# Reading a minibinder's interface with a lasso peptide B2 protein

The target is a lasso peptide biosynthesis B2 protein from Actinomycetes, or possibly one domain of it. Its binding site spans helices, strands and the loops between them, and our binder is a helical protein of 72 residues.

Target sequence: MIPWEQRNRRRTLRDRIATRLALTAGYVLARQPARRLRRIMERLSRGARPATRAETQAAVDSVLSASLPMHGLKACLPRSVSVALRCRLRGTWPTWCTGVSRSLPPAAHAWVEADGEPVGEGDGDRGEFAFVKMLVVAPRDERTYGTARTRS

Starting binder: MSEEEEEAKILLELFKKTAKLLLKRLKSASDESTRKMIYAKLKQMIELLGIIDPDDKDDDMIDSIKDKLKKL

Computed backbone of the complex, before any changes:
Amino acid sequence: MIPWEQRNRRRTLRDRIATRLALTAGYVLARQPARRLRRIMERLSRGARPATRAETQAAVDSVLSASLPMHGLKACLPRSVSVALRCRLRGTWPTWCTGVSRSLPPAAHAWVEADGEPVGEGDGDRGEFAFVKMLVVAPRDERTYGTARTRS
Amino acid sequence: MSEEEEEAKILLELFKKTAKLLLKRLKSASDESTRKMIYAKLKQMIELLGIIDPDDKDDDMIDSIKDKLKKL
């Protein structure tokens, strides 16, 4: 029987390592050409179960607690990718989204959703989320899911 | 659904037009402070454009703007 402290310590260490891997990959992927990033995210979404809102929120919390720069508005792309990767390490995938603001001047944003609602986007994101989706990479069953590849 | 898709197309075109207009202003601006501000905003817009436009219809425009920004 493993003592509670040893089990909790090992889970915490594993979670911290996984989060750091996701953060590093998120920053690296955010620097890639947009077409390559798109392909990688589409490939990673395959074979993954849809992440629940709770699982997605936990991934958001892990990424934000491990990296102060990820709190910034300009960090939306590496943050959203890191969150999706953190979920993928648990065998799940949130819906990864990009879009453009309805307000002027136009602005681009990247975020994650669960159950059709943004996660980790602040207090007003449910009622006042002002972005229209352009690219969506949802969890993919290898047989049937249509995503950005079907939009052309 | 169809209404949301049409809104998305309009907003994407406005995003692209805004980027083209900022590039024109950058080329004509003589004030260094204004040039730096426009450059920063245009760079941010271009970095995200390929991700919000999955059709890649304006790939030549994006590449052209990137090339011009590198020369500055």

All structures here are computed, so read every effect on binding as a prediction, not a measurement. Each mutant changes only the binder and is compared with the parent sequence, the best design up to that point.

## 1. Positions 53 and 59

Problem: Would skipping glutamine in place of Asp53 and alanine in place of Asp59 mean missing a better binder?

Solution: No, predicted binding is about the same, so the parent stays. The pose shifts. Position 59 loses its salt bridge to target Arg35, while Gln53 hydrogen-bonds to the backbone of target Ala34. Gains and losses may cancel.

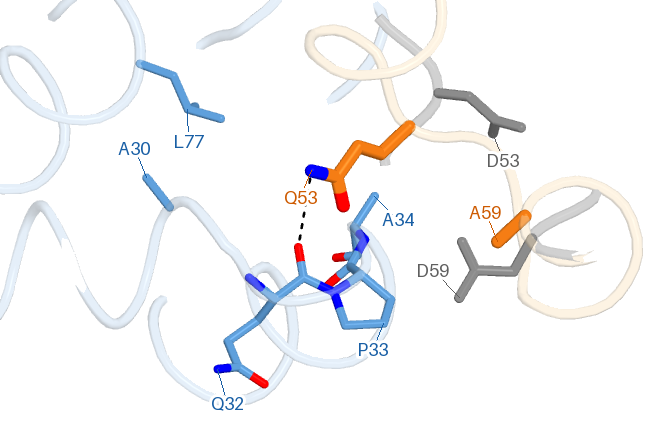
Gln53 and Ala59, with the old binder overlaid on the new pose near target Pro33 and Ala34 (old side chains gray, new orange, target blue). These views use one predicted model apiece and draw its polar contacts as dashes; only those that persist from model to model count as bonds in the text.

## 2. Positions 8, 20 and 59

Problem: How do isoleucine in place of Ala8, asparagine in place of Lys20 and glutamate in place of Asp59 affect complex formation?

Solution: It is predicted to be disfavoured, and no reliable pose emerges. Ala8 lies against target Met134, where isoleucine might be cramped, but the three changes cannot be separated.

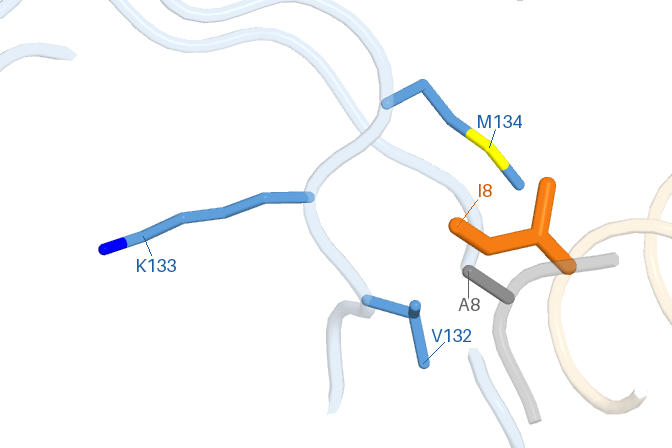
Isoleucine in place of Ala8, with target Val132 and Met134.

## 3. Positions 11 and 53

Problem: Would the binder bind better or worse with tyrosine in place of Leu11 and glutamate in place of Asp53?

Solution: Worse, the prediction says, with the pose uncertain. Leu11 rests on target Arg102 and Val132, whereas Asp53 hardly reaches the target. That makes the bulky ring the likelier cause, though unproven.

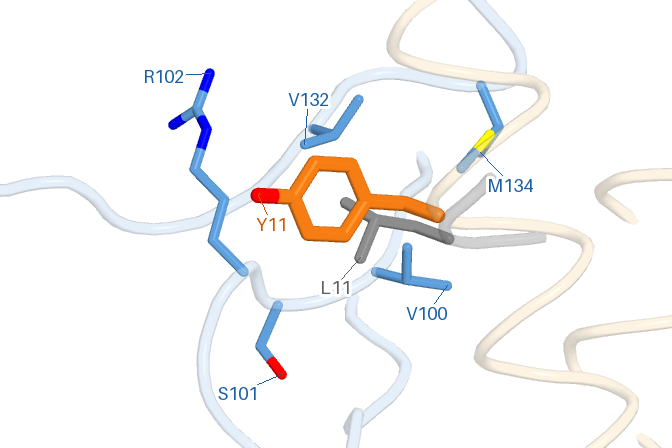
Tyrosine in place of Leu11, with target Val100, Arg102 and Val132.

## 4. Position 7

Problem: Is it true that methionine in place of Glu7 leaves binding unaffected?

Solution: No, predicted binding drops, and the binder finds no dependable placement. Glu7 touches target Val132 and forms a salt bridge with Arg102. Methionine has the reach but no charge, suggesting that the ion pair matters.

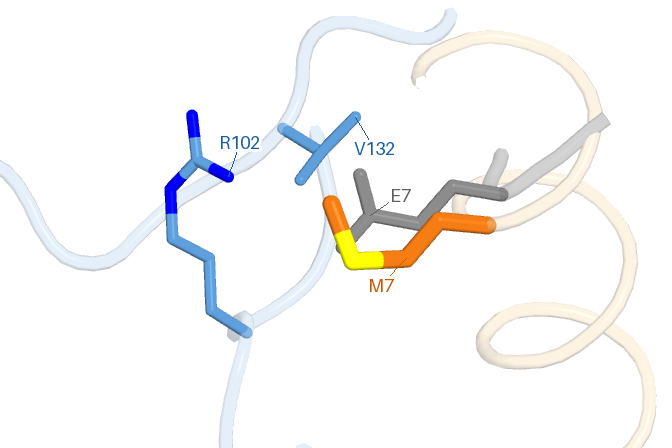
Methionine in place of Glu7, with target Arg102 and Val132.

## 5. Position 41

Problem: Would tryptophan in place of Lys41 help or hurt the interaction?

Solution: It is predicted to hurt, leaving the pose unresolved. Lys41 only grazes target Pro105, so its contacts don't explain the loss.

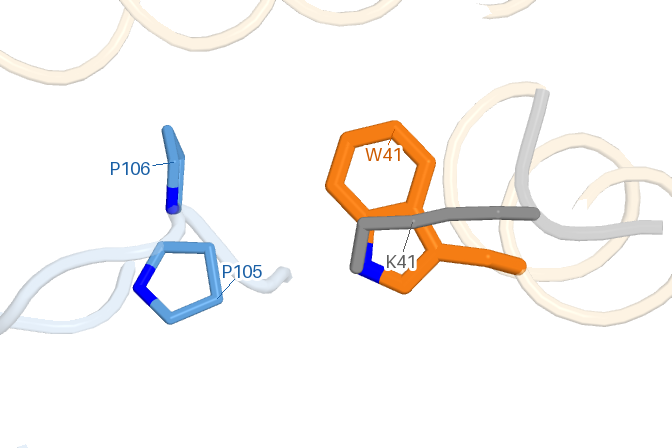
Tryptophan in place of Lys41, with target Pro105 and Pro106.

## 6. Positions 4 and 11

Problem: Would skipping methionine in place of Glu4 and valine in place of Leu11 mean missing a better binder?

Solution: No, modelled binding declines, without a trustworthy pose. Glu4 merely brushes target Val132. Valine, shorter than leucine and less suited to helices, may fall short of target Arg102 and Val132. The starting sequence is still the parent.

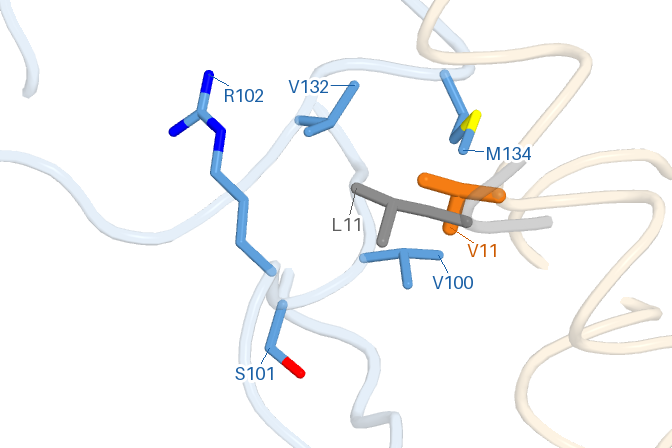
Valine in place of Leu11, with target Val100, Arg102 and Val132.

## 7. Position 51

Problem: What does leucine in place of Ile51 do to complex formation?

Solution: It is predicted to be strongly favoured, and this mutant becomes the parent. In the binder's second helix, Leu51 keeps isoleucine's contacts with target Ala34, Leu37, Leu77 and Thr98. It also reaches Trp96, and its backbone hydrogen-bonds to Thr98. Branching one carbon farther out apparently fits this hydrophobic pocket better.

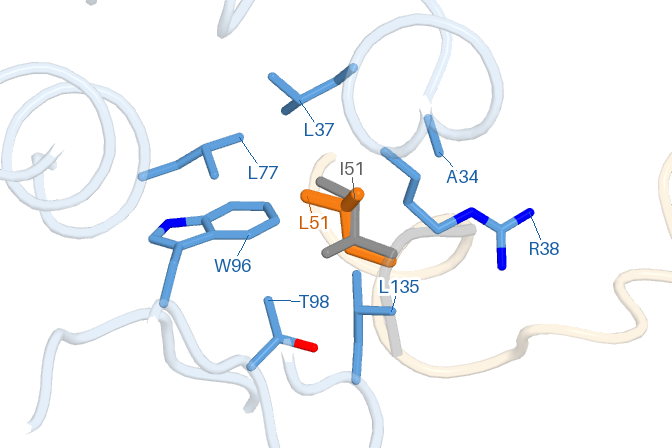
Leucine in place of Ile51, with target Leu37, Trp96 and Thr98.

## 8. Positions 48 and 52

Problem: Is binding better or worse with methionine in place of Leu48 and asparagine in place of Ile52?

Solution: Far worse in the prediction, with no convincing pose. Leu48 covers target Leu77 and Ala108, while Ile52 covers Gly99, Val100, Ala108 and Met134. Methionine stays hydrophobic, so suspicion falls on putting a polar amide against that nonpolar surface.

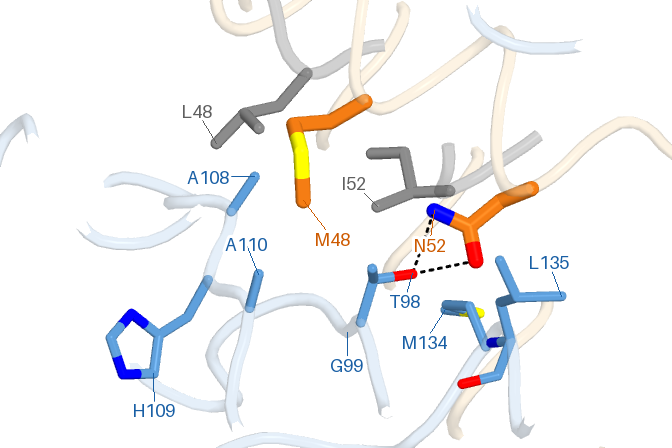
Met48 and Asn52, with target Gly99, Ala108 and Met134.

## 9. Positions 44, 47 and 48

Problem: Do tryptophan in place of Gln44, tyrosine in place of Glu47 and methionine in place of Leu48 leave binding unaffected?

Solution: No, predicted binding rises, and all three carry forward. Positions 44 and 47 previously made little contact. Now Trp44 lies against target Cys76 and Leu77, while Tyr47 covers Pro33, Ala34 and Leu77 and hydrogen-bonds to the Gln32 backbone. Met48 keeps target Ala108 and trades Leu77 for Thr98.

The added aromatic surface plausibly outweighs losses elsewhere, including Leu51's backbone hydrogen bond, but no change earns the credit alone.

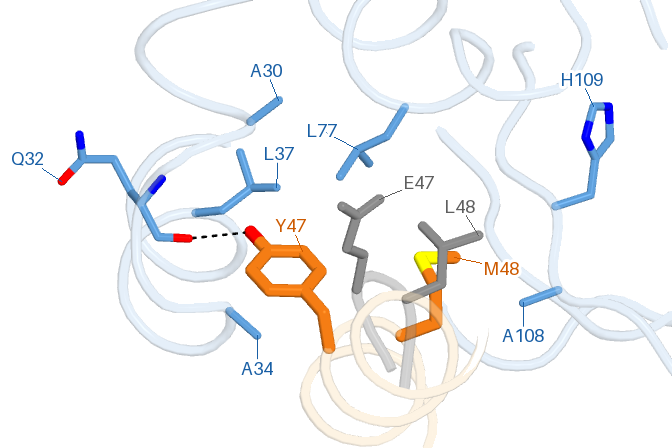
Tyr47 and Met48, with target Gln32, Ala34, Leu77 and Ala108.

## 10. Positions 47 and 51

Problem: Would serine in place of Tyr47 and tryptophan in place of Leu51 help or hurt?

Solution: They are predicted to hurt badly. Ser47 keeps none of tyrosine's contacts. Trp51 still occupies the pocket by target Leu37 and Trp96, but the pose shifts and Trp44 leaves target Leu77. Both the missing ring and crowding in the pocket could contribute.

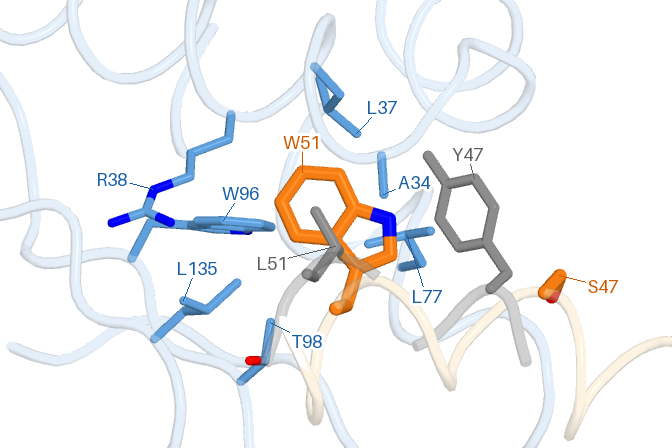
Trp51 and Ser47, with target Leu37, Leu77 and Trp96.

## 11. Position 51

Problem: Would skipping alanine in place of Leu51 mean missing a better binder?

Solution: No, computed binding falls sharply. Ala51 regains the backbone hydrogen bond to target Thr98 but gives up Ala34, Leu37, Trp96 and Leu135. The binder's Trp44 and Tyr47 lose contacts too. Filling the pocket seems to matter more than that bond.

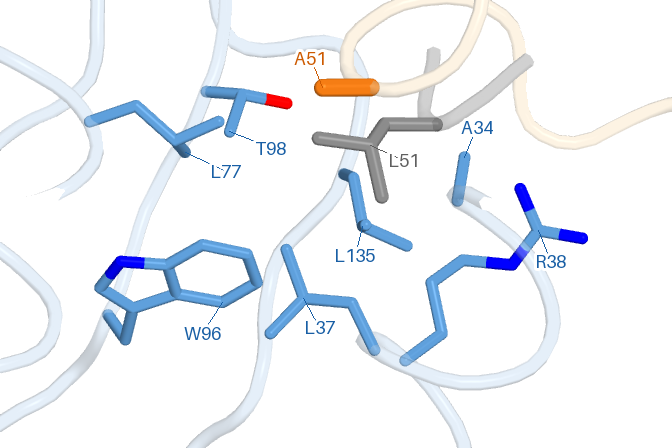
Alanine in place of Leu51, with target Leu37, Trp96 and Leu135.

## 12. Positions 12, 47 and 50

Problem: How do isoleucine in place of Leu12, histidine in place of Tyr47 and aspartate in place of Gly50 affect complex formation?

Solution: It is predicted to be strongly disfavoured. Ile12 still meets target Met134, and Asp50, like glycine, only skims Ala34. His47 hydrogen-bonds to the backbone of target Ala30 but loses tyrosine's packing, and Trp44 slips off target Cys76 and Leu77. Losing both aromatic contacts may explain much of the drop.

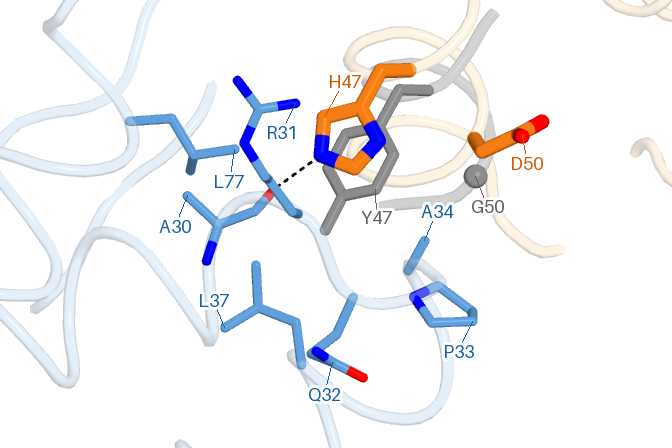
His47 and Asp50, with target Ala30, Pro33, Ala34 and Leu77.

## 13. Positions 7, 14 and 47

Problem: Is binding better or worse with glutamine in place of Glu7, phenylalanine in place of Leu14 and glutamine in place of Tyr47?

Solution: Worse, according to the model. Neutral Gln7 loses the salt bridge to target Arg102, echoing mutant 4. Phe14 remains at the fringe of target Leu104 and Pro106. Gln47 bonds to the target's Ala30 backbone but cannot reproduce the ring's packing. Either loss could be responsible.

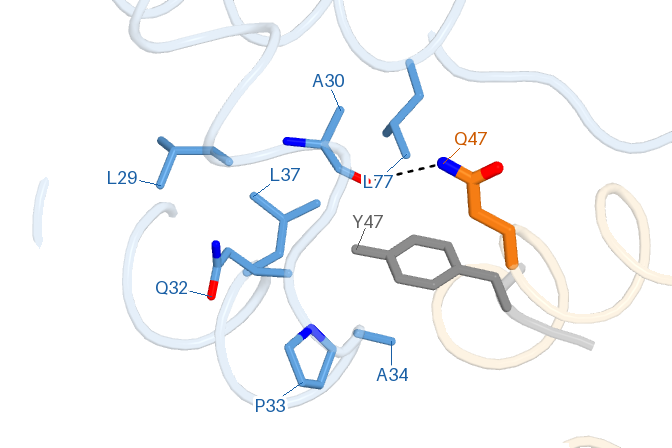
Glutamine in place of Tyr47, with target Ala30, Pro33 and Leu77.

## 14. Positions 14, 47 and 48

Problem: Do isoleucine in place of Leu14, histidine in place of Tyr47 and phenylalanine in place of Met48 leave binding unaffected?

Solution: No, binding is expected to drop. Ile14 settles onto target Leu104 and Pro106, and Phe48 spreads across Cys76, Leu77, Ala108, His109 and Ala110. Yet His47 again lacks tyrosine's packing, and Leu51 loses target Trp96. The new contacts apparently fail to compensate.

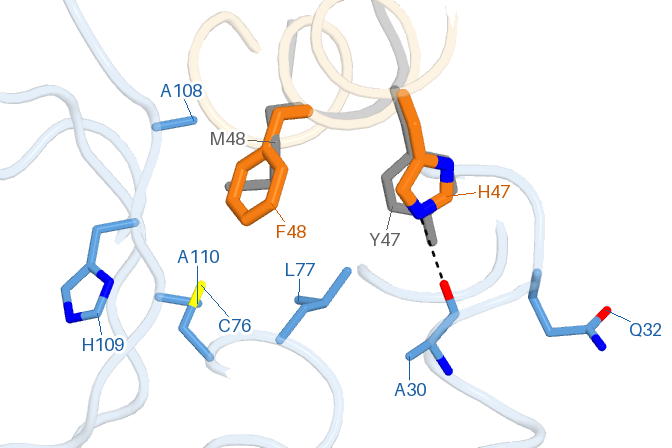
His47 and Phe48, with target Ala30, Leu77, Ala108 and His109.

## 15. Positions 11 and 52

Problem: Would methionine in place of Leu11 and leucine in place of Ile52 help or hurt?

Solution: They are predicted to help, and both join the parent sequence. Met11 keeps target Arg102 and exchanges Val132 for Val100. Leu52 adds target Thr98 and Val100 to the Gly99 and Met134 that isoleucine touches. Leu51 recovers target Leu77 and its Thr98 hydrogen bond, and the Asp53 backbone bonds to target Arg38. Together, the changes seem to seat the binder more snugly on the target's strand.

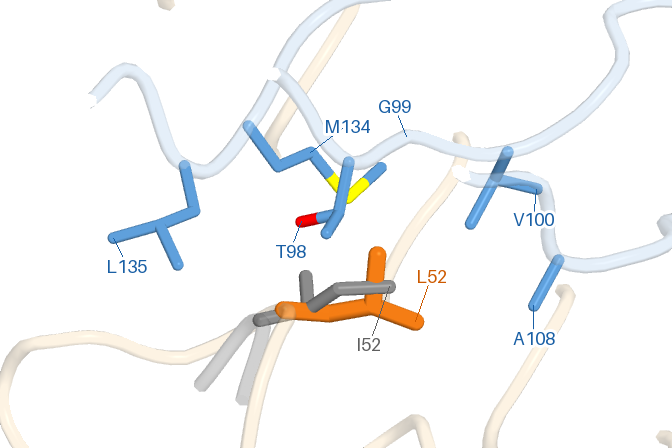
Leucine in place of Ile52, with target Thr98, Val100 and Met134.

## 16. Positions 20, 50 and 52

Problem: Would skipping alanine in place of Lys20, aspartate in place of Gly50 and asparagine in place of Leu52 mean missing a better binder?

Solution: No, predicted binding declines steeply. Positions 20 and 50 make little or no contact before or after. Asn52 hydrogen-bonds to target Thr98 and the Leu135 backbone but abandons Gly99 and Val100. Those bonds probably don't repay the cost of taking an amide out of water.

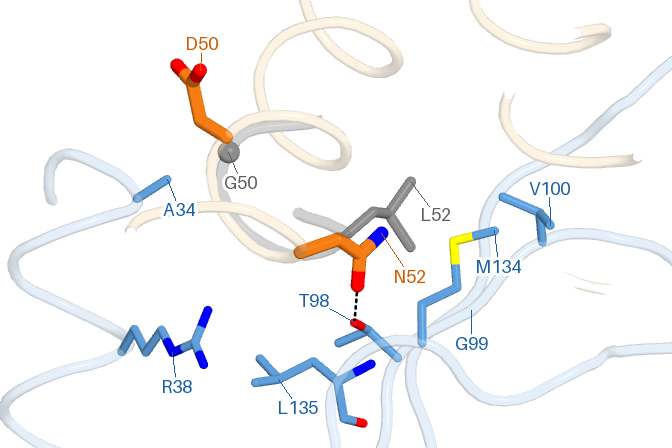
Asn52 and Asp50, with target Ala34, Thr98, Val100 and Leu135.

## 17. Positions 18 and 52

Problem: What do serine in place of Thr18 and asparagine in place of Leu52 do to complex formation?

Solution: It is predicted to be strongly disfavoured. Ser18 loses threonine's contact with target Pro106. Asn52 again bonds to target Thr98 while leaving Gly99 and Val100, and Leu51 loses target Leu77. Every mutant carrying Asn52 fares far worse despite different accompanying changes, which implicates the asparagine.

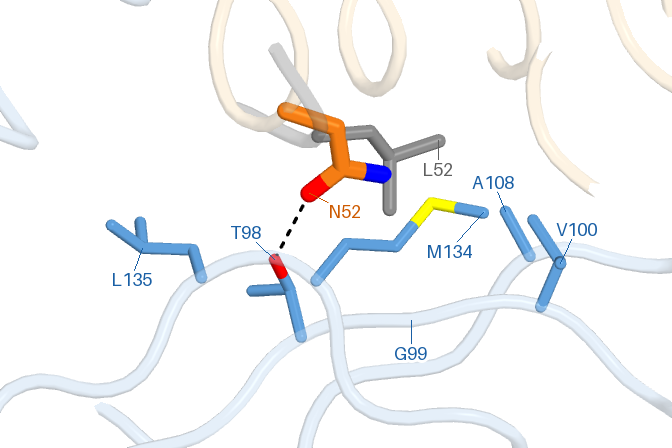
Asparagine in place of Leu52, with target Thr98, Val100 and Met134.

## What this target wants

The best design is mutant 15, which carries Met11, Trp44, Tyr47, Met48, Leu51 and Leu52. It is predicted to bind far better than the starting binder, with a confidently modelled interface.

Final binder: MSEEEEEAKIMLELFKKTAKLLLKRLKSASDESTRKMIYAKLKWMIYMLGLLDPDDKDDDMIDSIKDKLKKL

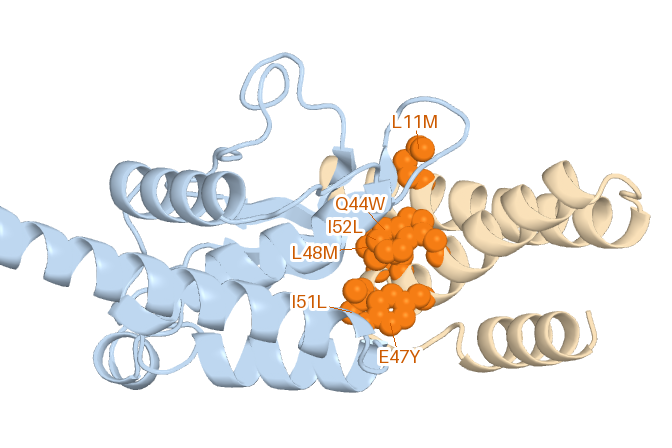
The final complex, with the target pale blue, the binder pale orange and side chains that differ from the start as orange spheres.

The predictions favor a hydrophobic face on the binder's second helix. The clearest preference is leucine at 51, in the pocket lined by target Leu37 and Trp96. Evidence from combined changes supports leucine at 52 over target Val100 and Met134, and tyrosine at 47 against target Pro33, Ala34 and Leu77. Trp44 and Met48 extend that face.

On the first helix, the predictions favor a negative charge at 7 for target Arg102 and, more tentatively, a flexible hydrophobic residue at 11. Phe15 covers target Val100, Pro106 and Ala108 but is untested. Binder Asp56 and Asp59 pair with target Arg35, though the Asp59 bridge may be dispensable.

The predictions argue against shrinking Leu51, neutralizing Glu7 and placing tryptophan at 41. They also discourage smaller polar residues at 47 and asparagine at 52, where new hydrogen bonds do not appear to make up for lost hydrophobic packing.